# Fitting a three-helix minibinder to NikE

We start with the target, the nickel import ATP-binding protein NikE from Alphaproteobacteria, the part of a nickel importer that binds ATP. The sequence shown may be a single domain of it.

Target sequence: MGAAHAVGVRQTVVSAQGLEKRYGDKVLFSGFDIQVAAGEIVSVVGPSGCGKTTIGNVLLGLTRPDAGAVVRDEKLSPLRFQKLYQDPSAAFAQRQTIRKGLKDLARLHGKDWREIEDLSRRLRLQDVLLDRLPGQVSAGELQRFALLRALLLDPAFLFADEATSRLDPVSQKDVITFLQEIVEETRLAVLLVTHDRDLAERVSTRLIELGGTHEQAA

The starting design is a 64-residue minibinder.

Starting binder sequence: LSETVLEMMEKAAEFIAADPGDPEEDKIERVYTLKQPAVMTPEEKAELRRAVRELVERLMAERQ

Co-folded model of the target and the binder:
Amino acid sequence: MGAAHAVGVRQTVVSAQGLEKRYGDKVLFSGFDIQVAAGEIVSVVGPSGCGKTTIGNVLLGLTRPDAGAVVRDEKLSPLRFQKLYQDPSAAFAQRQTIRKGLKDLARLHGKDWREIEDLSRRLRLQDVLLDRLPGQVSAGELQRFALLRALLLDPAFLFADEATSRLDPVSQKDVITFLQEIVEETRLAVLLVTHDRDLAERVSTRLIELGGTHEQAA
Amino acid sequence: LSETVLEMMEKAAEFIAADPGDPEEDKIERVYTLKQPAVMTPEEKAELRRAVRELVERLMAERQ
């Protein structure tokens, strides 16, 4: 606990108030408020097309809302705000080994290779995989490497956008368990967008249902 | 584009361009993948990709 305040007070990392987003005449959401605090996993669930990804993109500044305001901690570098995509392929140069890509990243940001080794061990990534091309590992393995890349930058906020939807159940459990550990250890703030309500209920500090077709979970 | 992102891409391009072995297009892709998914619009990402290409091309030509 690095906070100087009273026990149990969470520091807001990103928040938004009064959000509205429209596409043509369709209003995806209006008057939407959300905040994601350090050490919190906030999940957004709902049917496809209801605006779940758009909320995360708005919080990251990747999409402009039609109304409302987003507040991000201005003292944090933009690199402390990361997105984990459903398809991790874009995070890697396809003709380079994963090792070379991670070495390039570590060199750019002055990271010790031991940090990558530690994260790899915790993500259950065998060393032999580092010498493969991104196309030569499983989708679950590549997503774990993408998560490793994001965590190497010591993010304050991570938007996980359907990041486990392509994984087998064992891989999904491993990734989620590790993410929960990182949230506890580093106070990472996580927005989890998923169609998997059971997953969201199991791991989230708070669950938000978007689209109005489901009753409140808690 | 933020100055911080451009500075990082310049730093990456310098050491990647100096690395022996890879063809130019692969080096461009190596540099571009280091951009990180920081806050950038699609237009900013396209602008960054063009800037990375120009930078790597120039650095490779200087090593002739």

Here is how it sits. Along binder helix 1, M8, K11, A12 and F15 lie against the target's L108, with M8 also reaching H109 and F15 reaching D104 and R107. Next to them, I16 touches D104. Three binder acids face target bases: D19 and D22 pair with K100, and D26 pairs with R95. On helix 2, R30 forms a salt bridge with the target's D104, T33 sits on F92 and A93, and L34 fills in against D104, L105 and L108. Further along, Q36 meets L79 and V39 meets L60.

Everything here, poses and outcomes alike, comes from computation; nothing has been measured at the bench. Each candidate is compared with the working design, meaning the best one so far.

1. The first candidate carries I16->T on helix 1 and D26->E on helix 2. Introducing this pair into the binder is predicted to decrease its affinity for the target by a large margin. I16 rested on the target's D104, and T16 has no lasting contact. D26 held a salt bridge with R95, while E26 only grazes R95 and Q96. The pose also shifts, and D22 loses its hydrogen bond to Q96. One likely factor is that the longer acid doesn't keep the charge pairing with R95. The working design stays as it was.

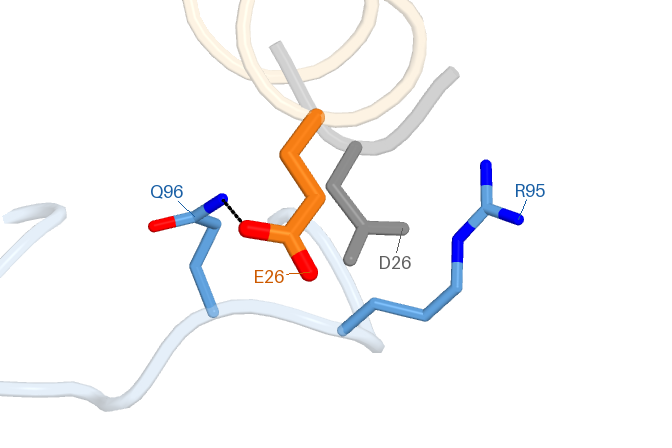
Close-up of D26->E, with the old side chain in gray, the new one in orange and the target's R95 and Q96 in blue. In every panel, a dashed line is a polar contact in that particular model; the text counts only contacts that most of the models share.

2. The next candidate has K11->M on helix 1, E29->F on helix 2 and P42->Y at helix 3. Carrying these swaps, the binder is expected to attach to the target much less firmly. K11 had bonded to the backbone of the target's L108 and lain along that residue; E29 had rested on A93; P42 had no steady partner. The model settles on no reliable pose for this variant, so its new contacts can't be read. Methionine can't replace lysine's charged hydrogen bond, which may contribute. We keep the working design.

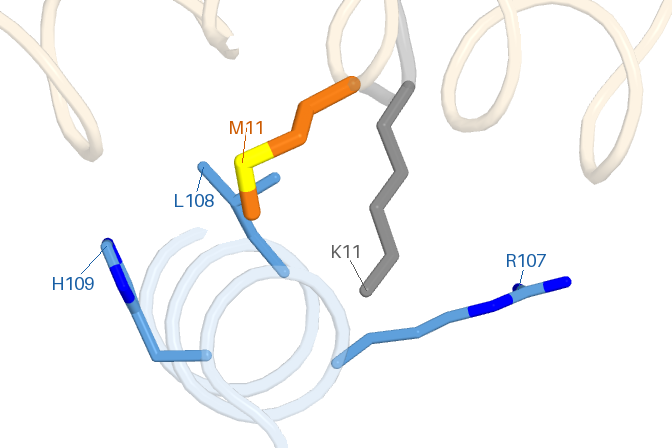
Close-up of K11->M, laid onto the earlier design's pose, with the target's R107, L108 and H109.

3. Now two swaps in the middle of helix 2: R30->N and T33->I. Together they probably impair binding, and the predicted loss is large. R30 pairs with the target's D104 and lies over Q96 and K100, despite sharing a positive charge with K100. T33 rests on F92 and A93, and its backbone bonds to R149. Again no trustworthy pose emerges. Asparagine is neutral, so the salt bridge to D104 can't form, a plausible part of the cost. The working design is unchanged.

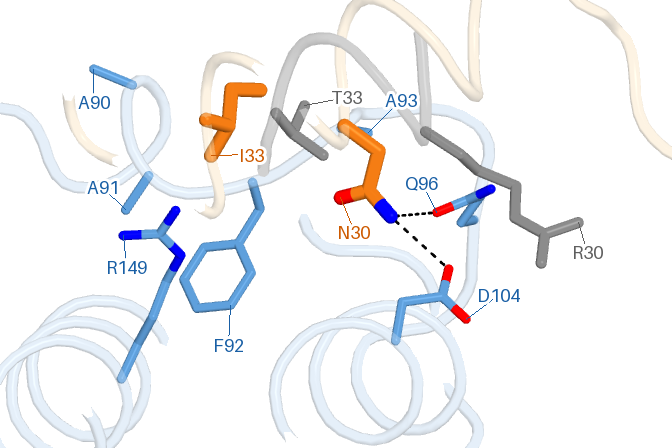
Close-up of T33->I and R30->N, with the target's A90, A91, F92, A93, Q96, D104 and R149.

4. This candidate combines F15->Y on helix 1, P37->A at the end of helix 2 and K45->F on helix 3. The variant is predicted to bind the target far worse. Y15 keeps R107 and L108 but loses D104, and neighboring I16 loses D104 too. P37 had only brushed F81, Q82, K83 and Y85; A37 now makes a backbone hydrogen bond to Q82. Position 45 grazes Y85 before and after. The lost contacts at D104 may matter, but they hardly account for so large a drop. The working design stands.

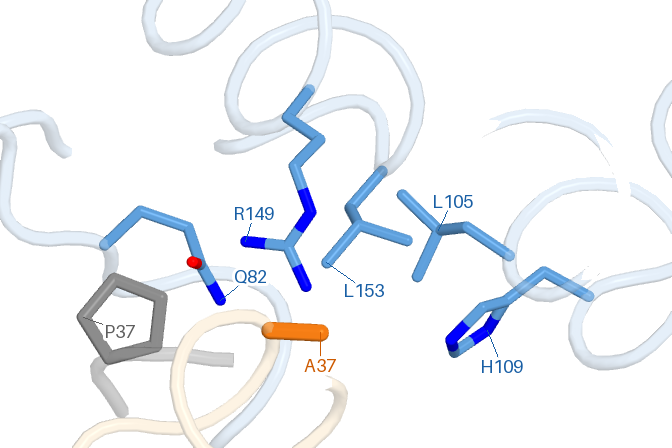
Close-up of P37->A, with the old binder laid onto the new pose and the target's Q82, L105, H109, R149 and L153.

5. We stay on helix 2 with L34->Y and Q36->L. If both are made, the binder is expected to bind the target much worse. L34 sat against the target's D104, L105 and L108. Y34 keeps the two leucines and bonds to the backbone of L105, but gives up D104. Q36 had covered L79, and L36 finds no steady partner, though P37 now reaches K83. Tyrosine's extra bulk may fit poorly in the space leucine filled. Neither swap is carried forward.

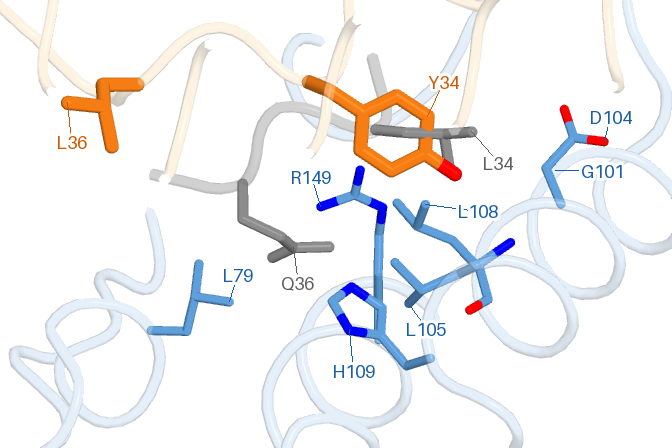
Close-up of L34->Y and Q36->L, with the target's L79, G101, D104, L105, L108, H109 and R149.

6. Here come E29->D and R30->N on helix 2, with K45->R on helix 3. The predicted outcome of the trio is a large loss of binding to the target. E29 had rested on A93, R30 had paired with D104, and K45 had only brushed Y85. No dependable pose comes back, so the new contacts stay unknown. As before, asparagine at 30 removes the charge that answers D104, which probably hurts, though the other two swaps can't be cleared. The working design remains.

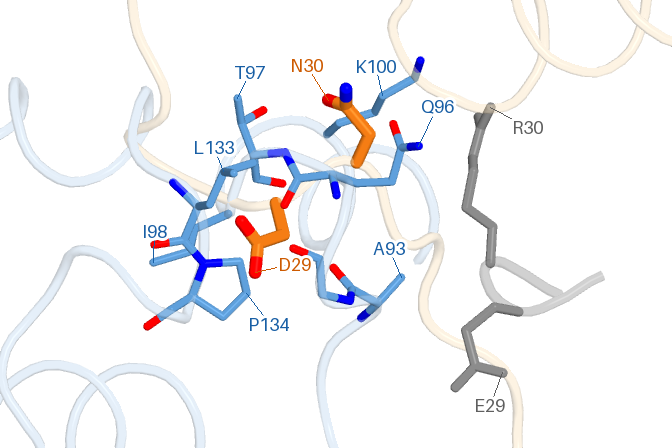
Close-up of R30->N and E29->D, laid onto the earlier design's pose, with the target's A93, Q94, Q96, T97, I98, K100, L133 and P134.

7. We move to the end of helix 2 and the loop after it, with P37->T and A38->F. Introducing the pair is predicted to increase the binder's affinity for the target. P37 had only skimmed the strand residues; T37 bonds to H109, makes a backbone hydrogen bond to Q82, and rests on H109 and L153. A38 had grazed P78, L79 and F81, and F38 now lies firmly on L79. Q36 also settles on A90. The larger greasy ring probably covers L79 better than alanine did, but the two swaps aren't separated. Both T37 and F38 join the working design.

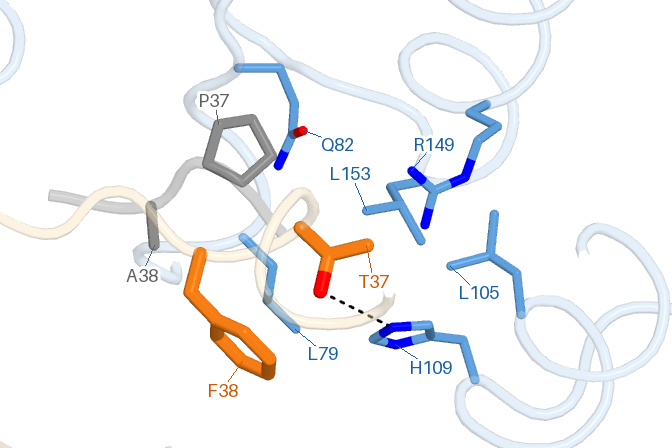
Close-up of P37->T and A38->F, with the old binder laid onto the new pose and the target's L79, Q82, L105, H109, R149 and L153.

8. Back in helix 2, this candidate brings E29->I and T33->W. Carrying them, the binder is expected to attach to the target less firmly. I29 grazes A93 just as E29 did. W33 adds A90 to F92 and A93, but the backbone hydrogen bond to R149 is gone, and D26 no longer rests against R95. M8 and Q36 gain contacts elsewhere. The bulk of tryptophan may cost more here than its added surface returns. The working design keeps E29 and T33.

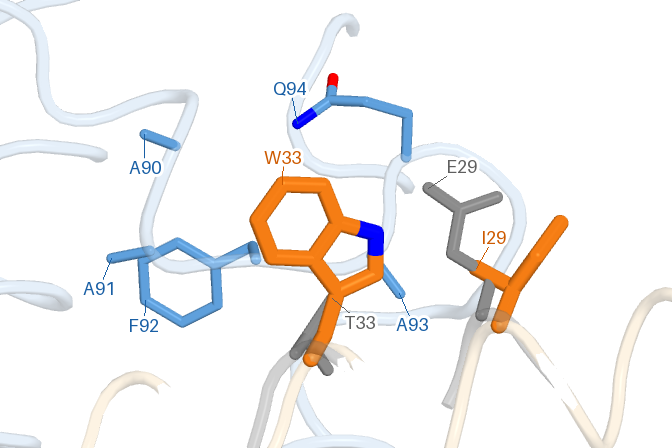
Close-up of T33->W and E29->I, with the target's A90, A91, F92, A93 and Q94.

9. Next, R30->E on helix 2 and F38->L in the loop. The two swaps probably impair binding, with a large predicted loss. R30 had paired with the target's D104, and F38 had covered L79. The model gives no reliable pose for the variant. Glutamate would put a negative charge near the negative D104, a likely source of trouble, while the share owed to L38 stays open. We hold on to R30 and F38.

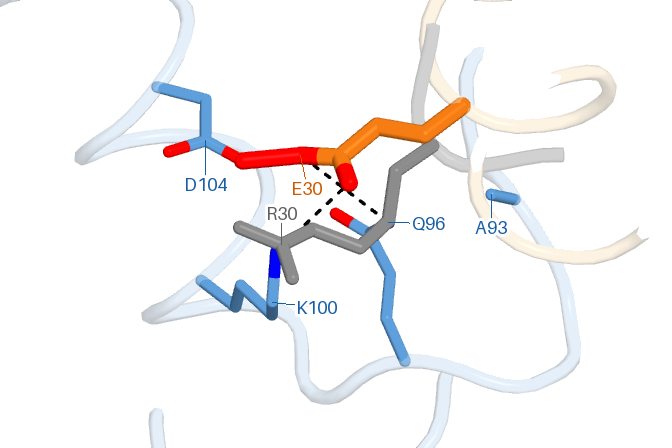
Close-up of R30->E, with the target's A93, Q96, K100 and D104.

10. This one spreads across the interface: F15->D on helix 1, Q36->H on helix 2 and F38->E in the loop. The variant is predicted to bind the target far worse. D15 keeps only R107, losing D104 and L108. H36 trades A90 and A91 for a hydrogen bond to R149. E38 still lies along P78 and L79. Putting a charged acid where an aromatic ring covered L108 probably hurts, though the three effects can't be split. Nothing is carried forward.

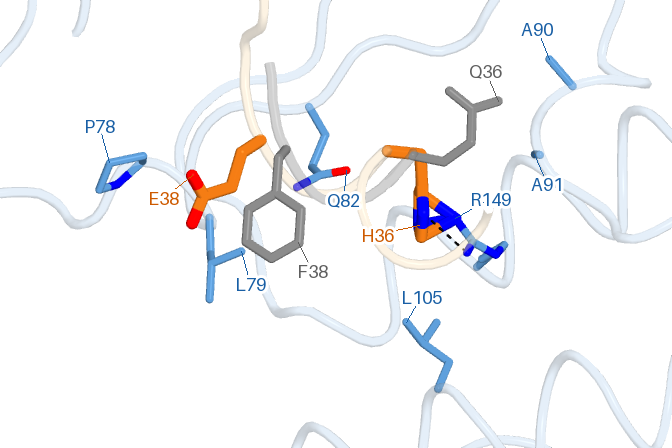
Close-up of Q36->H and F38->E, with the target's P78, L79, Q82, A90, A91, L105 and R149.

11. Now F15->W on helix 1, with T33->H and K35->L on helix 2. If all three are made, the binder is expected to bind the target better. W15 keeps D104, R107 and L108 and adds a hydrogen bond to D104. H33 keeps F92, A93 and the backbone bond to R149, and its side chain bonds to the backbone of A90. L35 merely grazes L108. D19 regains its pairing with K100, while A12, I16 and Q36 each lose a contact. Aromatic side chains that can also hydrogen-bond seem to suit 15 and 33, though the trial doesn't isolate either. W15, H33 and L35 all enter the working design.

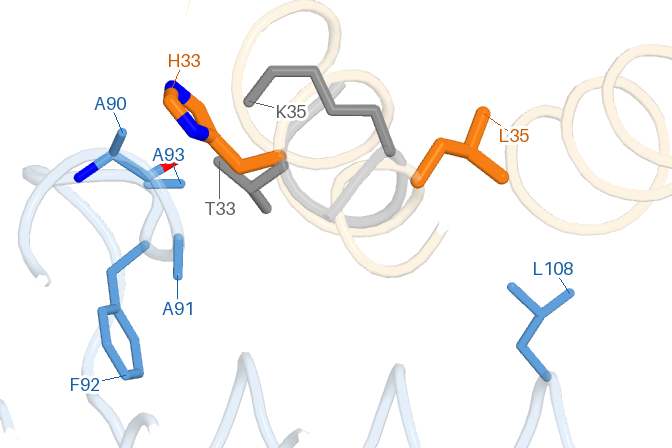
Close-up of T33->H and K35->L, with the target's A90, A91, F92, A93 and L108.

12. The candidate here has L35->Y and Q36->N on helix 2, and M40->L in the loop. The predicted outcome is a loss of binding to the target. Y35 has no steady partner, where L35 had at least grazed L108. N36 gains a hydrogen bond to the backbone of A90, and position 40 skims L62 either way. The contacts don't explain the loss well. The working design keeps L35, Q36 and M40.

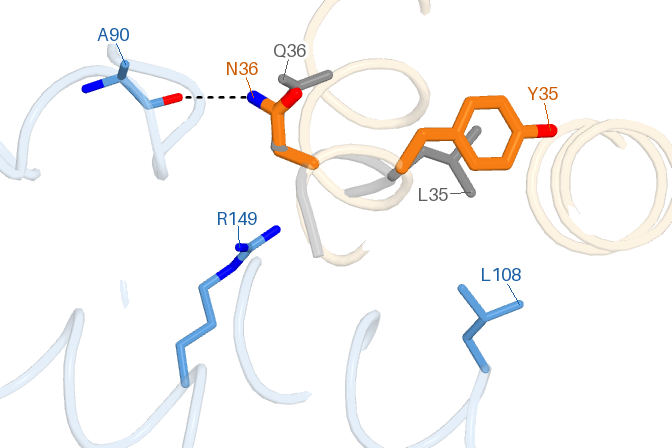
Close-up of Q36->N and L35->Y, with the target's A90, L108 and R149.

13. Two aromatic swaps follow: L34->F on helix 2 and F38->Y in the loop. Introducing them is predicted to decrease the binder's affinity for the target sharply. Both new side chains touch what the old ones did: D104, L105 and L108 for position 34, L79 for position 38. The damage shows elsewhere, as W15 loses its hydrogen bond to D104 and D19 its salt bridge with K100. A larger ring at 34 may disturb its surroundings, but that is a guess. L34 and F38 stay.

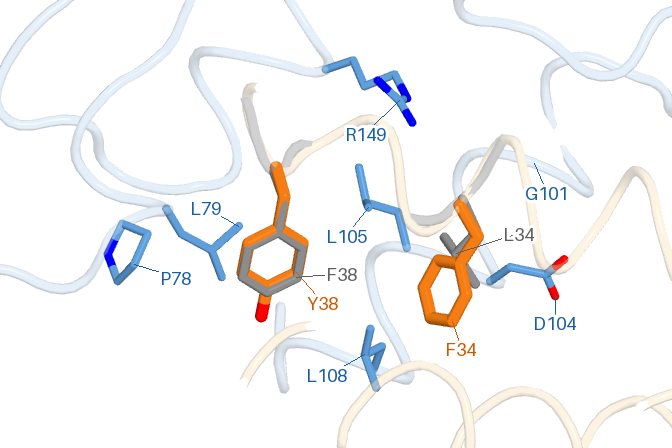
Close-up of L34->F and F38->Y, with the target's P78, L79, G101, D104, L105, L108 and R149.

14. This candidate pairs A12->G on helix 1 with E29->Y on helix 2. Carrying both, the binder is expected to attach to the target with about equal firmness. G12 skims L108 as A12 did, and Y29 skims A93 as E29 did. T37 picks up a contact with L105. Neither position had much contact to lose, which fits the flat result. The working design is kept.

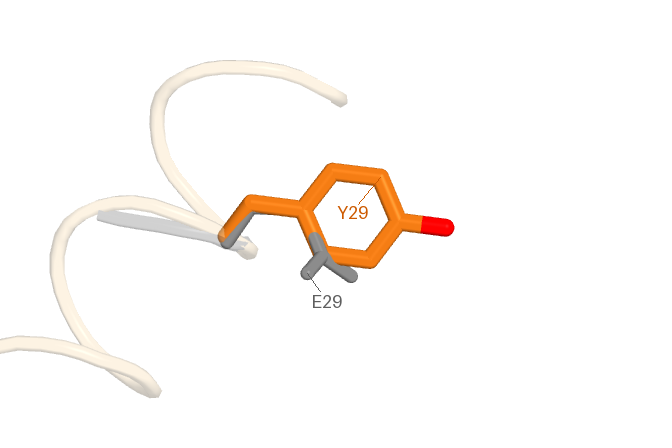
Close-up of E29->Y, with no target residue close enough to be drawn.

15. Last come E29->A on helix 2, with V39->I and M40->L in the loop. Together they probably make no real difference to binding. A29 still only grazes A93, and L40 still only grazes L62. I39 keeps L60, L62 and Q82 and adds K83. Valine and isoleucine are both greasy and similar in size, so little change there is unsurprising. The working design stays as it was.

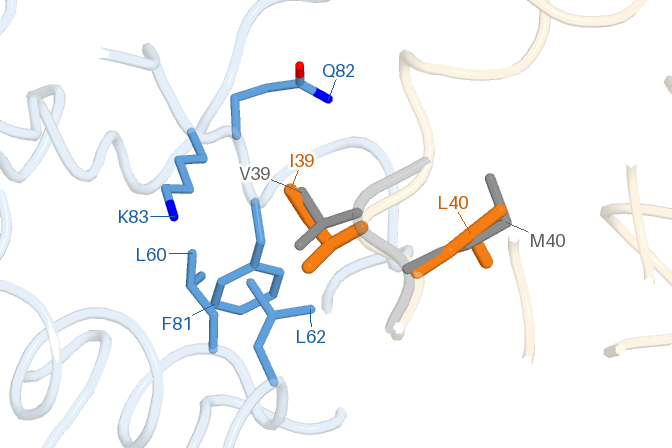
Close-up of V39->I and M40->L, with the target's L60, L62, F81, Q82 and K83.

The overall best is therefore the design from candidate 11, which carries F15->W, T33->H, K35->L, P37->T and A38->F. It is predicted to bind far better than the start, with a confident modelled interface.

Final binder sequence: LSETVLEMMEKAAEWIAADPGDPEEDKIERVYHLLQTFVMTPEEKAELRRAVRELVERLMAERQ

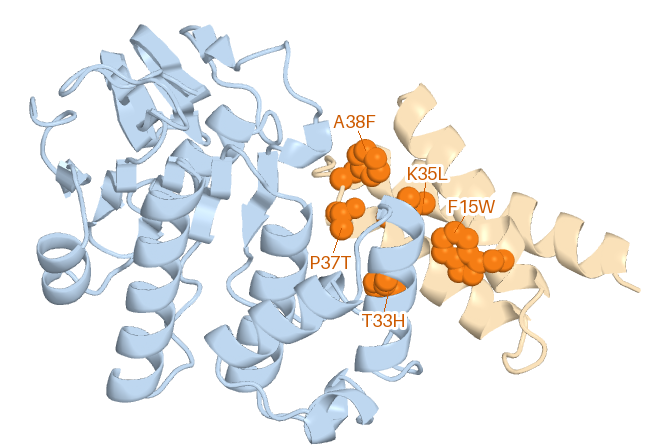
The whole final complex, with the target in pale blue, the binder in pale orange and the side chains that differ from the start as orange spheres.

So what does this target want from a binder? The predictions favor a broad aromatic at 15, over D104, R107 and L108; tryptophan sits in the best design, while tyrosine and aspartate appear only in losing sets. They favor a positive charge at 30 to meet D104, since every set that removes arginine falls far behind. At 34 they favor leucine over tyrosine or phenylalanine, and at 33 histidine, with isoleucine and tryptophan both in losing sets. At 38, phenylalanine over L79 looks best: leucine, glutamate and tyrosine all come with large losses. Threonine at 37 and a greasy side chain at 39 complete that edge.

The acids at 19, 22 and 26 answer K100 and R95, and are best left alone; only 26 was tested, alongside another swap. Position 36 is best kept as glutamine, since leucine, histidine and asparagine all arrive with losses. Position 29 looks tolerant, as tyrosine and alanine there cost nothing noticeable. What to avoid, then, is losing the charge at 30, putting an acid at 15, or crowding 34 with a ring. Most of these swaps came in company, so each lesson is a lean rather than a proof.